Mutational analysis of a minibinder against an Emticicia LytTR-type protein

The starting design was a 75-residue minibinder that laid its N-terminal loop along a strand of the target and rested its second helix on the neighbouring loops. The target was an HTH LytTR-type domain-containing protein from Emticicia, possibly a single domain of it. Every structure and every effect on binding described here was predicted by computation, and none was measured.

Target sequence: MLKDFKSYSQDIVYLKADINYTEFYMVDGKKILSTSTLKHHEADERLKDFLRVSKSYLVNKLYIGQYRAHHKDVRIYLTNGYEIKVARRRSVAIKRILQNVPRVNFGA

Starting design: FLGDFPYFDADDIDSFIEFMDYLEAYRRSGGSEREYQRTKRRIRKHYREYRRRHPKKFREYERERERRREREREE

A model of the two together, with the target as the first chain:
């Protein structure tokens, strides 16, 4: 049985809802599958620092590199270059959260 | 099962077999039949693909699962 990897949340980049699974995209490139819903995992205390940015995505704040906001069009850019569009109805709340957290430092 | 169902690595057959063993134990221990059947439907594609790629391993798994089910019906 795959162990409780959610206790090591720094190893998780984001979760994506799929028809059959919630997919965990790991920092090492592995994809871990759960038959539970994204909503179920969103409620888990071990993932408290993740942001629900849309119906399909729960993103680890640790891996948000940049964001762009133009009115209700908010996009998040992960440190691995992956782009995720924030749902329009969540854009105000997500923008507020991202503005109130120290900027993620990309190094130099 | 008050916590999470277990997980499996999309590319690791052994983790998937462990997941299937857990699912059968969940049913045996009085777990929800609805949730058991829902979960079986969700993993059907992976089951078929892994069985195709690992036929010997899955034949052994399937035989053991069937023997377990026969014992349970007799009880």
């Amino acid at each position: 049985m795959l162990k409780d990897f959610k206790s090591y949340s720094q190893d998780i980049v984001y979760l994506k809802a799929d028809i059959n699974y919630t997919e965990f995209y790991m920092v090492d490139g592995k994809k871990i599958l759960s038959t539970s819903t994204l909503k179920h995992h969103e409620a888990d205390e071990r993932l408290k620092d993740f942001l629900r940015v849309s119906k399909s995505y729960l993103v680890n704040k640790l891996y948000i590199g940049q964001y762009r906001a133009h009115h209700k069009d908010v996009r998040i850019y992960l440190t691995n270059g992956y782009e995720i569009k924030v749902a329009r109805r969540r854009s105000v709340a997500i923008k507020r959260i991202l503005q109130n957290v120290p900027r993620v430092n990309f190094g130099a | 099962f008050l916590g999470d169902f277990p997980y499996f690595d999309a590319d690791d057959i052994d983790s998937f077999i462990e997941f299937m063993d857990y699912l059968e134990a969940y049913r045996r221990s009085g777990g929800s039949e609805r949730e058991y059947q829902r979960t079986k439907r969700r993993i059907r594609k992976h089951y078929r693909e892994y069985r195709r790629r690992h036929p010997k391993k899955f034949r052994e798994y399937e035989r053991e699962r069937e023997r377990r089910r026969e014992r349970e019906r007799e009880e």

Binder Phe8 and Ala10 formed backbone hydrogen bonds with target Leu33 and Lys31, much as paired strands do. Beside them, binder Tyr7 lay in a largely hydrophobic patch that included target Phe5 and Ile32, while binder Asp4 made salt bridges with target Lys6 and Arg46. From the second helix, binder Arg38, Thr39 and Arg42 gathered around target Thr35, and binder His46 hydrogen-bonded to target Tyr21. Each step mutated the best design so far, called the reference, and was compared with it.

1. Y7A and F8I, both in the binder's N-terminal loop, gave a far lower predicted affinity. Alanine removed the ring that had covered target Phe5, Phe24 and Ile32, and isoleucine replaced the ring lying against target Tyr21 and Leu33. The variant could not be placed reliably on the target. Lost aromatic packing was a plausible cause, though either position could have been responsible.

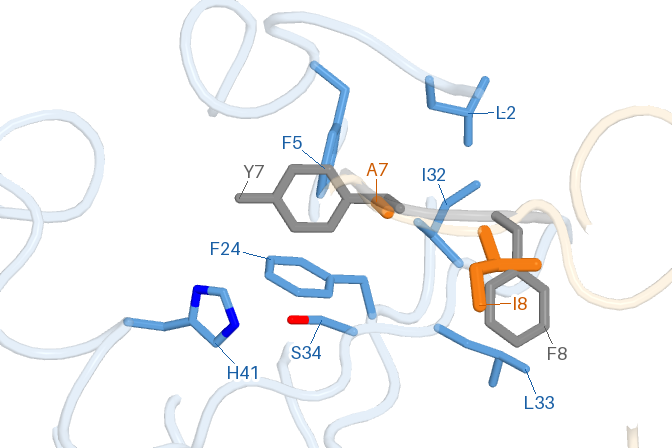
Y7A and F8I near target Phe5, Ile32 and Leu33, with old side chains in gray, new ones in orange and target residues in blue. Only one of the repeated predictions is pictured each time, with dashes for its possible hydrogen bonds; some don't hold up in repeat predictions, and the text doesn't count them.

2. With the loop mutations D9T and A10E, the design came out ahead in the prediction. Binder Thr9 leaned on target Lys30, whereas the aspartate had touched target Ile32. Binder Glu10 kept alanine's backbone hydrogen bond to target Lys31 and added a salt bridge to the same lysine. The new charge pair, or the removal of a carboxylate from beside a hydrophobic residue, may have supplied the gain. Both mutations entered the reference.

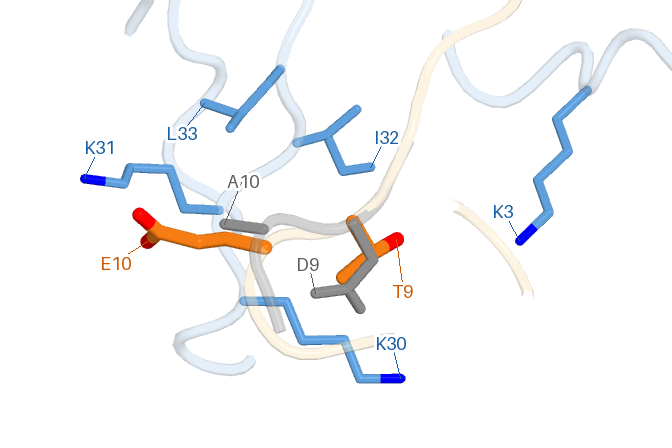
D9T and A10E beside target Lys30, Lys31, Ile32 and Leu33.

3. D4E in the loop and E18M in the first helix were expected to reduce affinity greatly. Binder Asp4 had bridged target Lys6 and Arg46 and hydrogen-bonded to target His40, while binder Glu18 only grazed target Met1. No dependable binding mode emerged. Glutamate preserved the charge at position 4, so its extra length may have mattered, but so may the change at position 18.

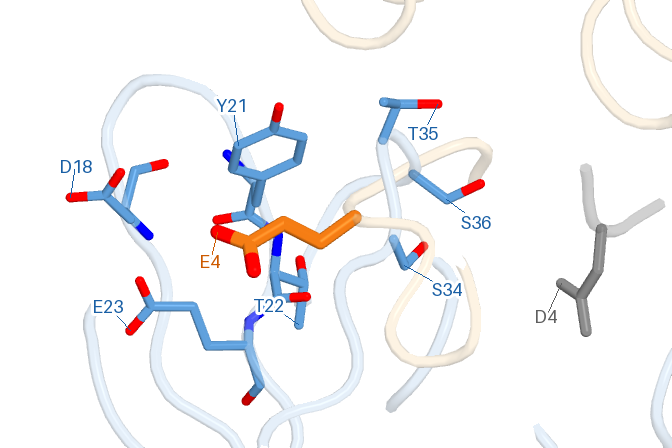
D4E, overlaid on the reference pose, with target Asp18, Tyr21, Ser34 and Thr35.

4. Combining Y7N in the loop with R42K in the second helix left the design far behind in the prediction. Binder Tyr7 had rested on target Phe5, Ile32 and Ser34, and binder Arg42 had hydrogen-bonded to the backbone of target Ile19. The variant's placement was uncertain. Asparagine offered little hydrophobic surface and lysine lacked arginine's broad hydrogen-bonding group, so either could have weakened an anchor.

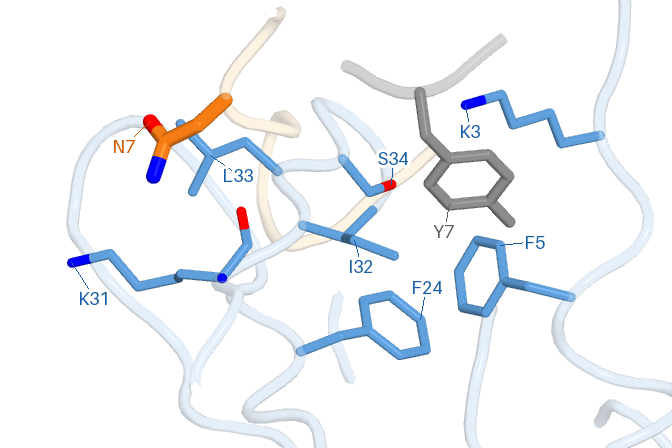
Y7N, set on the reference pose, near target Phe5, Ile32 and Ser34.

5. For E18F and H46V, in the first and second helices, predicted affinity was much lower. Binder His46 had hydrogen-bonded to target Tyr21 and lain against both it and target Leu33. Valine's side chain could make no such bond, and phenylalanine put a hydrophobic ring at the interface margin. With no clear bound arrangement, the two effects could not be separated.

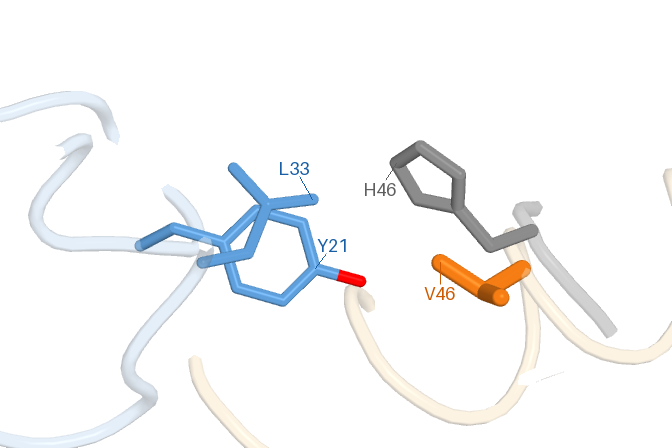
H46V, superimposed on the reference pose, with target Tyr21 and Leu33.

6. E18Y, paired with I43F in the second helix, lowered predicted affinity sharply. Binder Ile43 had been in contact with target Tyr21, and a bulkier ring might have crowded that junction. Binder Glu18 had little contact to lose. The variant had no trustworthy pose in which to check for crowding.

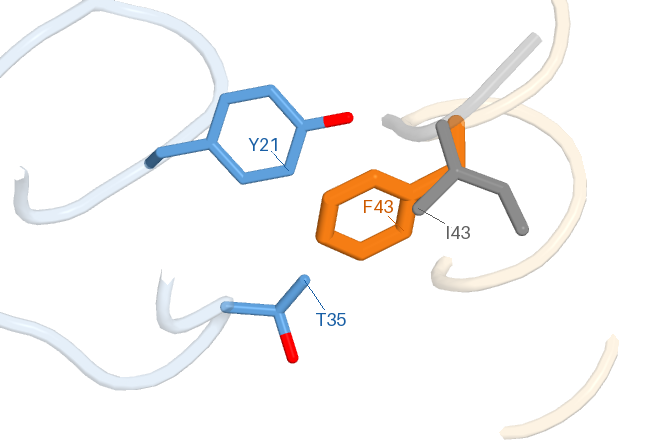
I43F, laid onto the reference pose, beside target Tyr21 and Thr35.

7. F5Y in the loop and F19T in the first helix came out far behind in the prediction. Both binder phenylalanines had only brushed target Thr35, with the one at position 5 also near target Ser36. Such light contacts did not explain why a well-defined complex was lost. Binder Phe19 may instead have supported the binder's own fold.

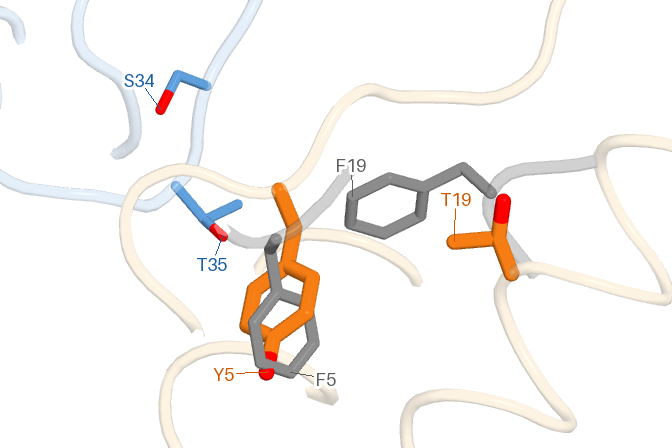
F5Y and F19T, overlaid on the reference pose, near target Ser34 and Thr35.

8. When E18M was joined by F58R in the third helix, predicted affinity fell steeply. Binder Glu18 had scarcely reached target Met1, and binder Phe58 had no persistent target contact, yet the variant could not be positioned with confidence. The contacts gave no explanation, although a disturbed binder fold was possible.

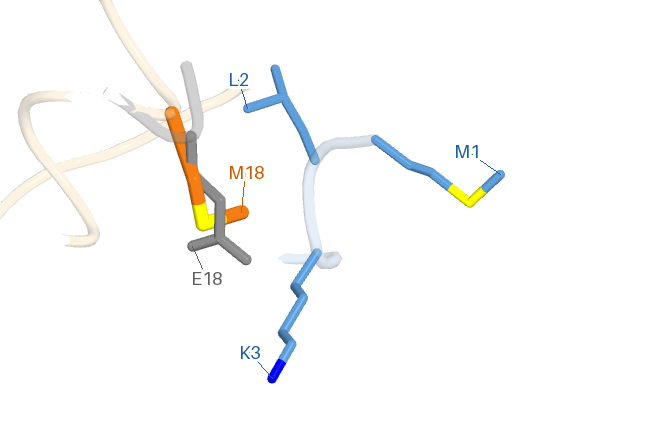
E18M with target Met1, Leu2 and Lys3.

9. The loop mutations Y7V and T9D, made with E18R and H46I in the helices, were expected to reduce affinity by a wide margin. Binder Val7 still occupied the patch around target Phe5 and Ile32, binder Asp9 returned to target Ile32, and binder Arg18 made no lasting contact. Binder Ile46 lost the hydrogen bond to target Tyr21 and barely reached it, and binder Ile43 no longer packed there. Binder Arg42 exchanged its bond to the backbone of target Ile19 for one to that of target Thr35, where binder Phe19 also settled. A looser hold around target Tyr21 may have contributed.

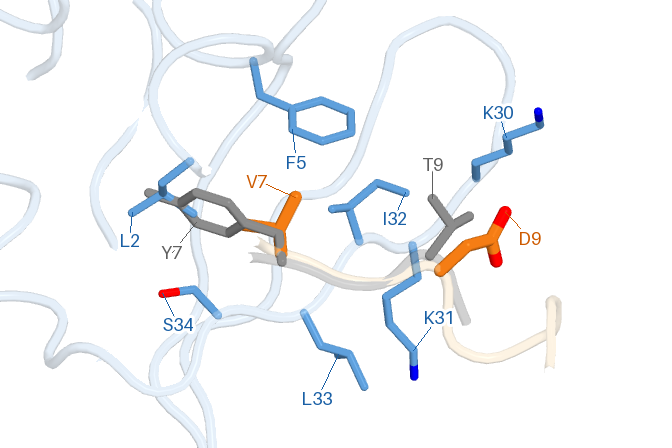
Y7V and T9D near target Phe5, Lys30, Ile32 and Ser34.

10. F5S in the loop, I43S and R51K in the second helix, and H54E in the loop beyond it together raised predicted affinity. The pose shifted, and binder Ser5 hydrogen-bonded to target Ser36 and His40, where phenylalanine had made only glancing contact with the target. Binder Tyr7 gained a bond to the backbone of target Met1, while binder Asp4 lost its bond to target His40. Binder Ser43 hardly touched target Tyr21, and positions 51 and 54 stayed outside the interface. A small hydroxyl side chain seemed to suit the polar surface facing position 5, although its effect was not isolated. All four mutations were carried forward.

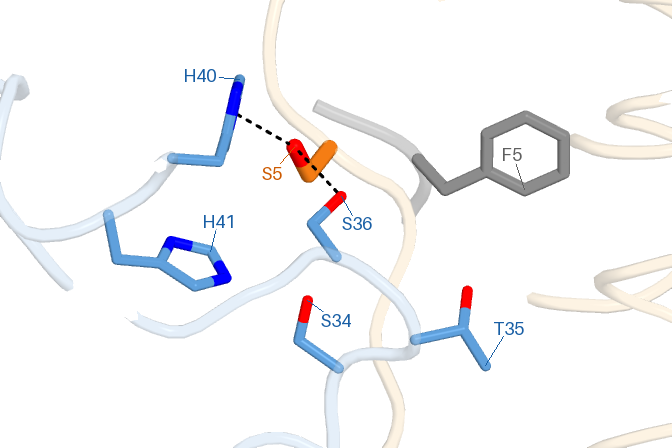
F5S among target Ser34, Thr35, Ser36 and His40.

11. Two alanine mutations, E10A in the loop and T39A in the second helix, put the design far behind in the prediction. They removed the carboxylate that paired with target Lys31 and trimmed the side chain resting on target Thr35. No reliable pose remained, perhaps because the loop and helix contacts were weakened at once.

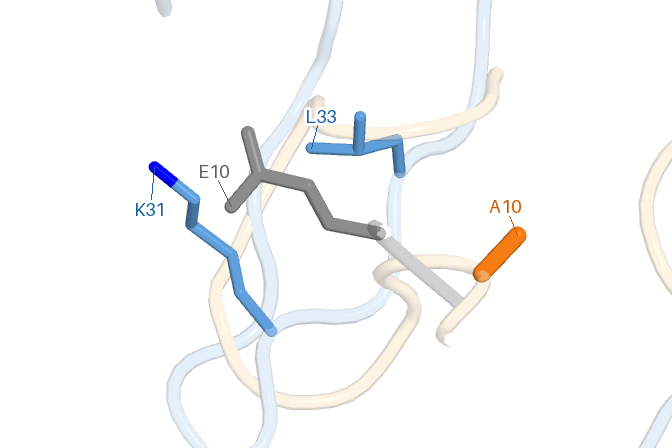
E10A, set on the reference pose, beside target Lys31 and Leu33.

12. Predicted affinity was far lower with D4K and Y7D in the loop. Binder Asp4 had paired with target Arg46, which a lysine would tend to repel. Binder Tyr7 had bonded to the target's N-terminal backbone and covered target Leu2, Phe5 and Ile32, a poor setting for a carboxylate. Either mismatch could have accounted for the lack of a settled binding mode.

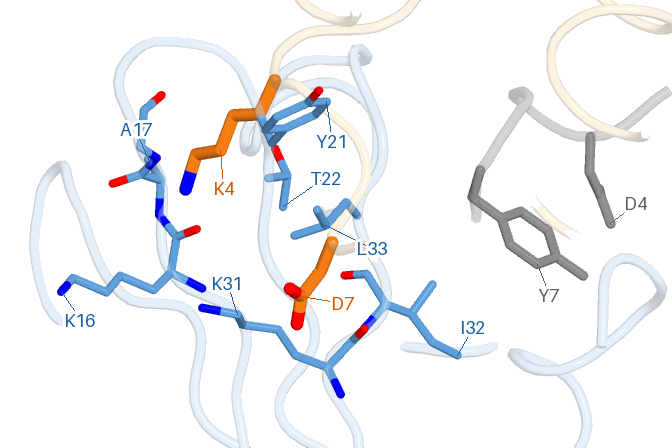
D4K and Y7D, laid onto the reference pose, with target Asp18, Tyr21, Ile32 and Leu33.

13. S5F, E10A, S43I and E54H, all returns to starting residues, came out behind in the prediction. Binder position 5 lost its hydrogen bonds to target Ser36 and His40, and position 10 lost its salt bridge to target Lys31 while keeping the backbone pairing. In the shifted pose, binder Ile43 again pressed on target Tyr21, and binder Tyr7 traded bonds to the backbone of target Met1 and Leu2 for contact with target His41. The result was consistent with useful roles for binder Ser5 and Glu10, without distinguishing them.

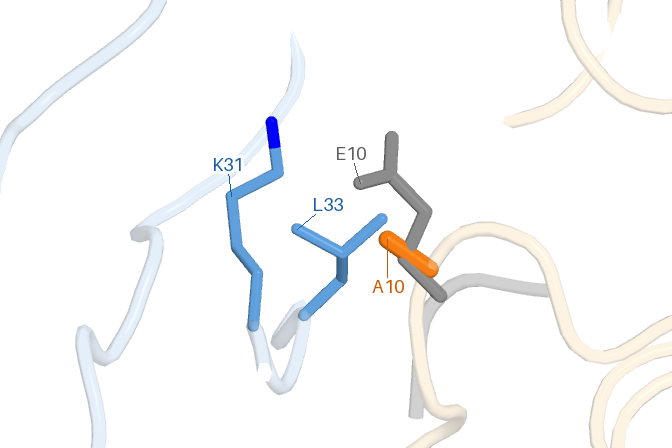
E10A next to target Lys31 and Leu33.

14. The loop pair Y7F and T9M was expected to reduce affinity severely. Phenylalanine kept the ring of binder Tyr7 but lacked the hydroxyl that had reached the backbone of target Met1, Leu2 and Lys3. Methionine replaced the compact threonine beside target Lys30 with a long, flexible chain. The complex was poorly defined, and either change might have unsettled the loop.

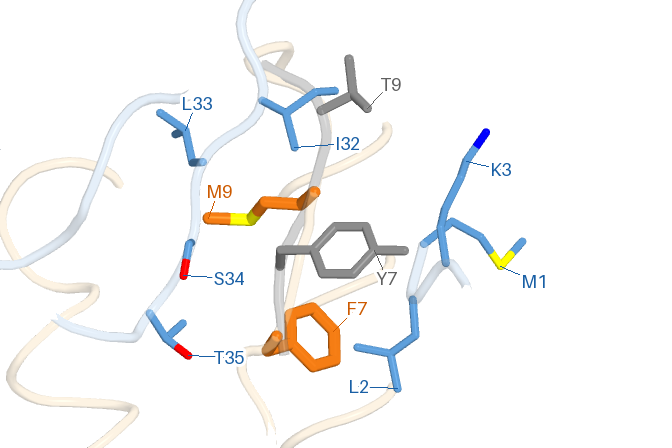
Y7F and T9M with target Met1, Leu2, Lys3 and Ile32.

15. L2P near the binder's N-terminus and R38E in the second helix were expected to enhance affinity. Neither new residue held a steady target contact, and the bond from binder Arg38 to the backbone of target Thr35 disappeared. However, binder Asp4 regained its salt bridge with target Lys6 and its hydrogen bond to target His40, and binder Ser5 swapped target His40 for target Ser34. The benefit therefore appeared indirect, possibly through a stiffer loop or a more favourable overall charge. This variant became the reference.

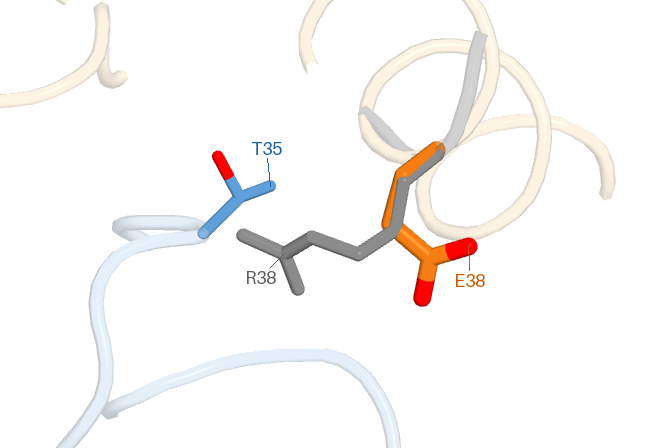
R38E and target Thr35.

16. With E18Y and H46L in the first and second helices, predicted affinity dropped a long way. Binder Glu18 had no stable target contact, whereas binder His46 had both touched and hydrogen-bonded to target Tyr21. The variant found no convincing pose. Leucine, like valine and isoleucine, could not supply that bond, but each of these had been accompanied by a mutation at position 18.

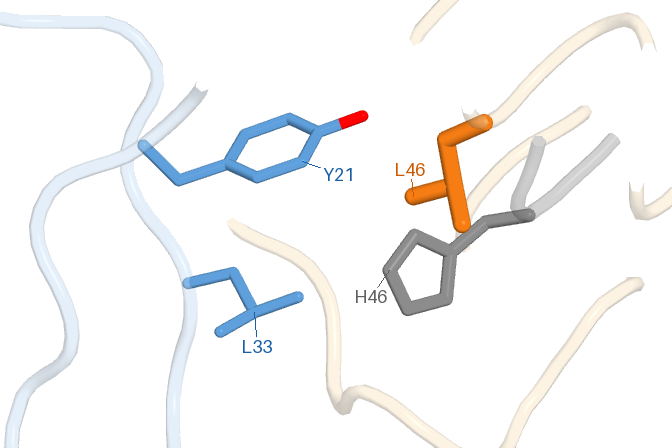
H46L beside target Tyr21 and Leu33.

17. Y7F in the loop and R42F in the second helix finished far behind in the prediction. Binder Phe7 preserved the packing on target Phe5, Ile32 and Ser34. Binder Phe42 still met target Asn20 and kept its backbone bond to target Tyr21, but arginine's packing and hydrogen bond at target Thr35 were gone. Binder Ser5 and Thr39 also lost contacts with that threonine. This pattern suggested a role for the arginine, though a cost from the missing tyrosine hydroxyl could not be excluded.

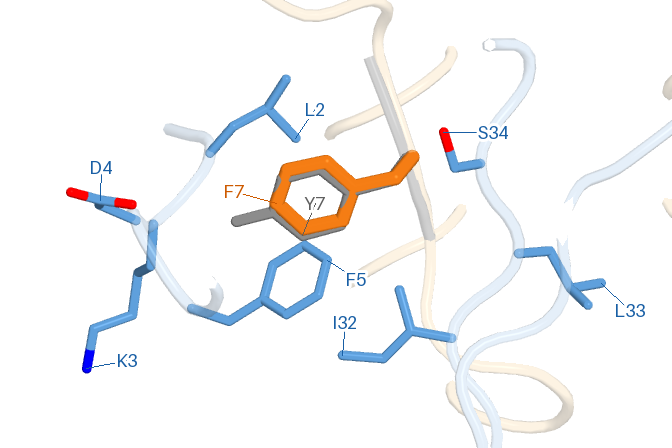
Y7F near target Leu2, Phe5, Ile32 and Ser34.

18. Y7Q in the loop and H46W in the second helix yielded a much lower predicted affinity. Glutamine took the aromatic ring away from target Phe5 and Ile32, and tryptophan may have been too large for histidine's place beside target Tyr21. These explanations stayed tentative because the variant's position on the target was unresolved.

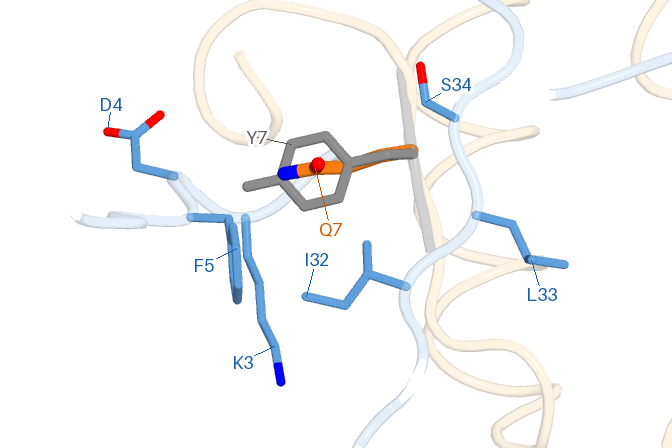
Y7Q with target Phe5, Ile32 and Ser34.

The best design overall came from step 15 and carried L2P, F5S, D9T, A10E, R38E, I43S, R51K and H54E. It came out far ahead of the starting design in the prediction, and its interface was modelled with confidence.

Final design: FPGDSPYFTEDDIDSFIEFMDYLEAYRRSGGSEREYQETKRRSRKHYREYKRREPKKFREYERERERRREREREE

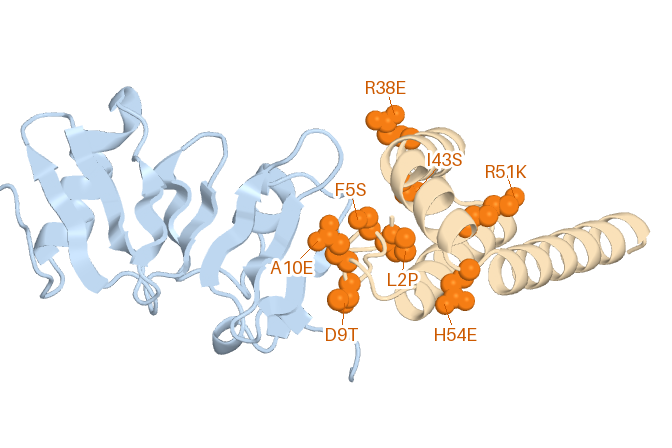
The whole final complex, with the target in pale blue, the binder in pale orange and side chains that differ from the start as orange spheres.

For this target, the predictions favoured a binder loop whose backbone paired with target Lys31 and Leu33. Its centre was aromatic, with binder Tyr7 on target Phe5 and Ile32 and binder Phe8 on target Tyr21 and Leu33. Polar binder residues flanked these rings: an aspartate at position 4 for target Lys6 and Arg46, a serine at 5 for target Ser34 to Ser36, a threonine at 9 beside target Lys30, and a glutamate at 10 for target Lys31. On the second helix, the predictions favoured binder Thr39 and Arg42 around target Thr35 and a hydrogen-bonding histidine at 46 against target Tyr21.

The predictions disfavoured every variant that replaced binder Tyr7, lengthened binder Asp4 or reversed its charge, exchanged binder Arg42 for lysine or phenylalanine, or put an aliphatic residue or tryptophan at position 46. Variants lacking binder Glu18 also fared poorly, despite its marginal contact. Because mutations always came in groups, these preferences described combinations more securely than any single residue.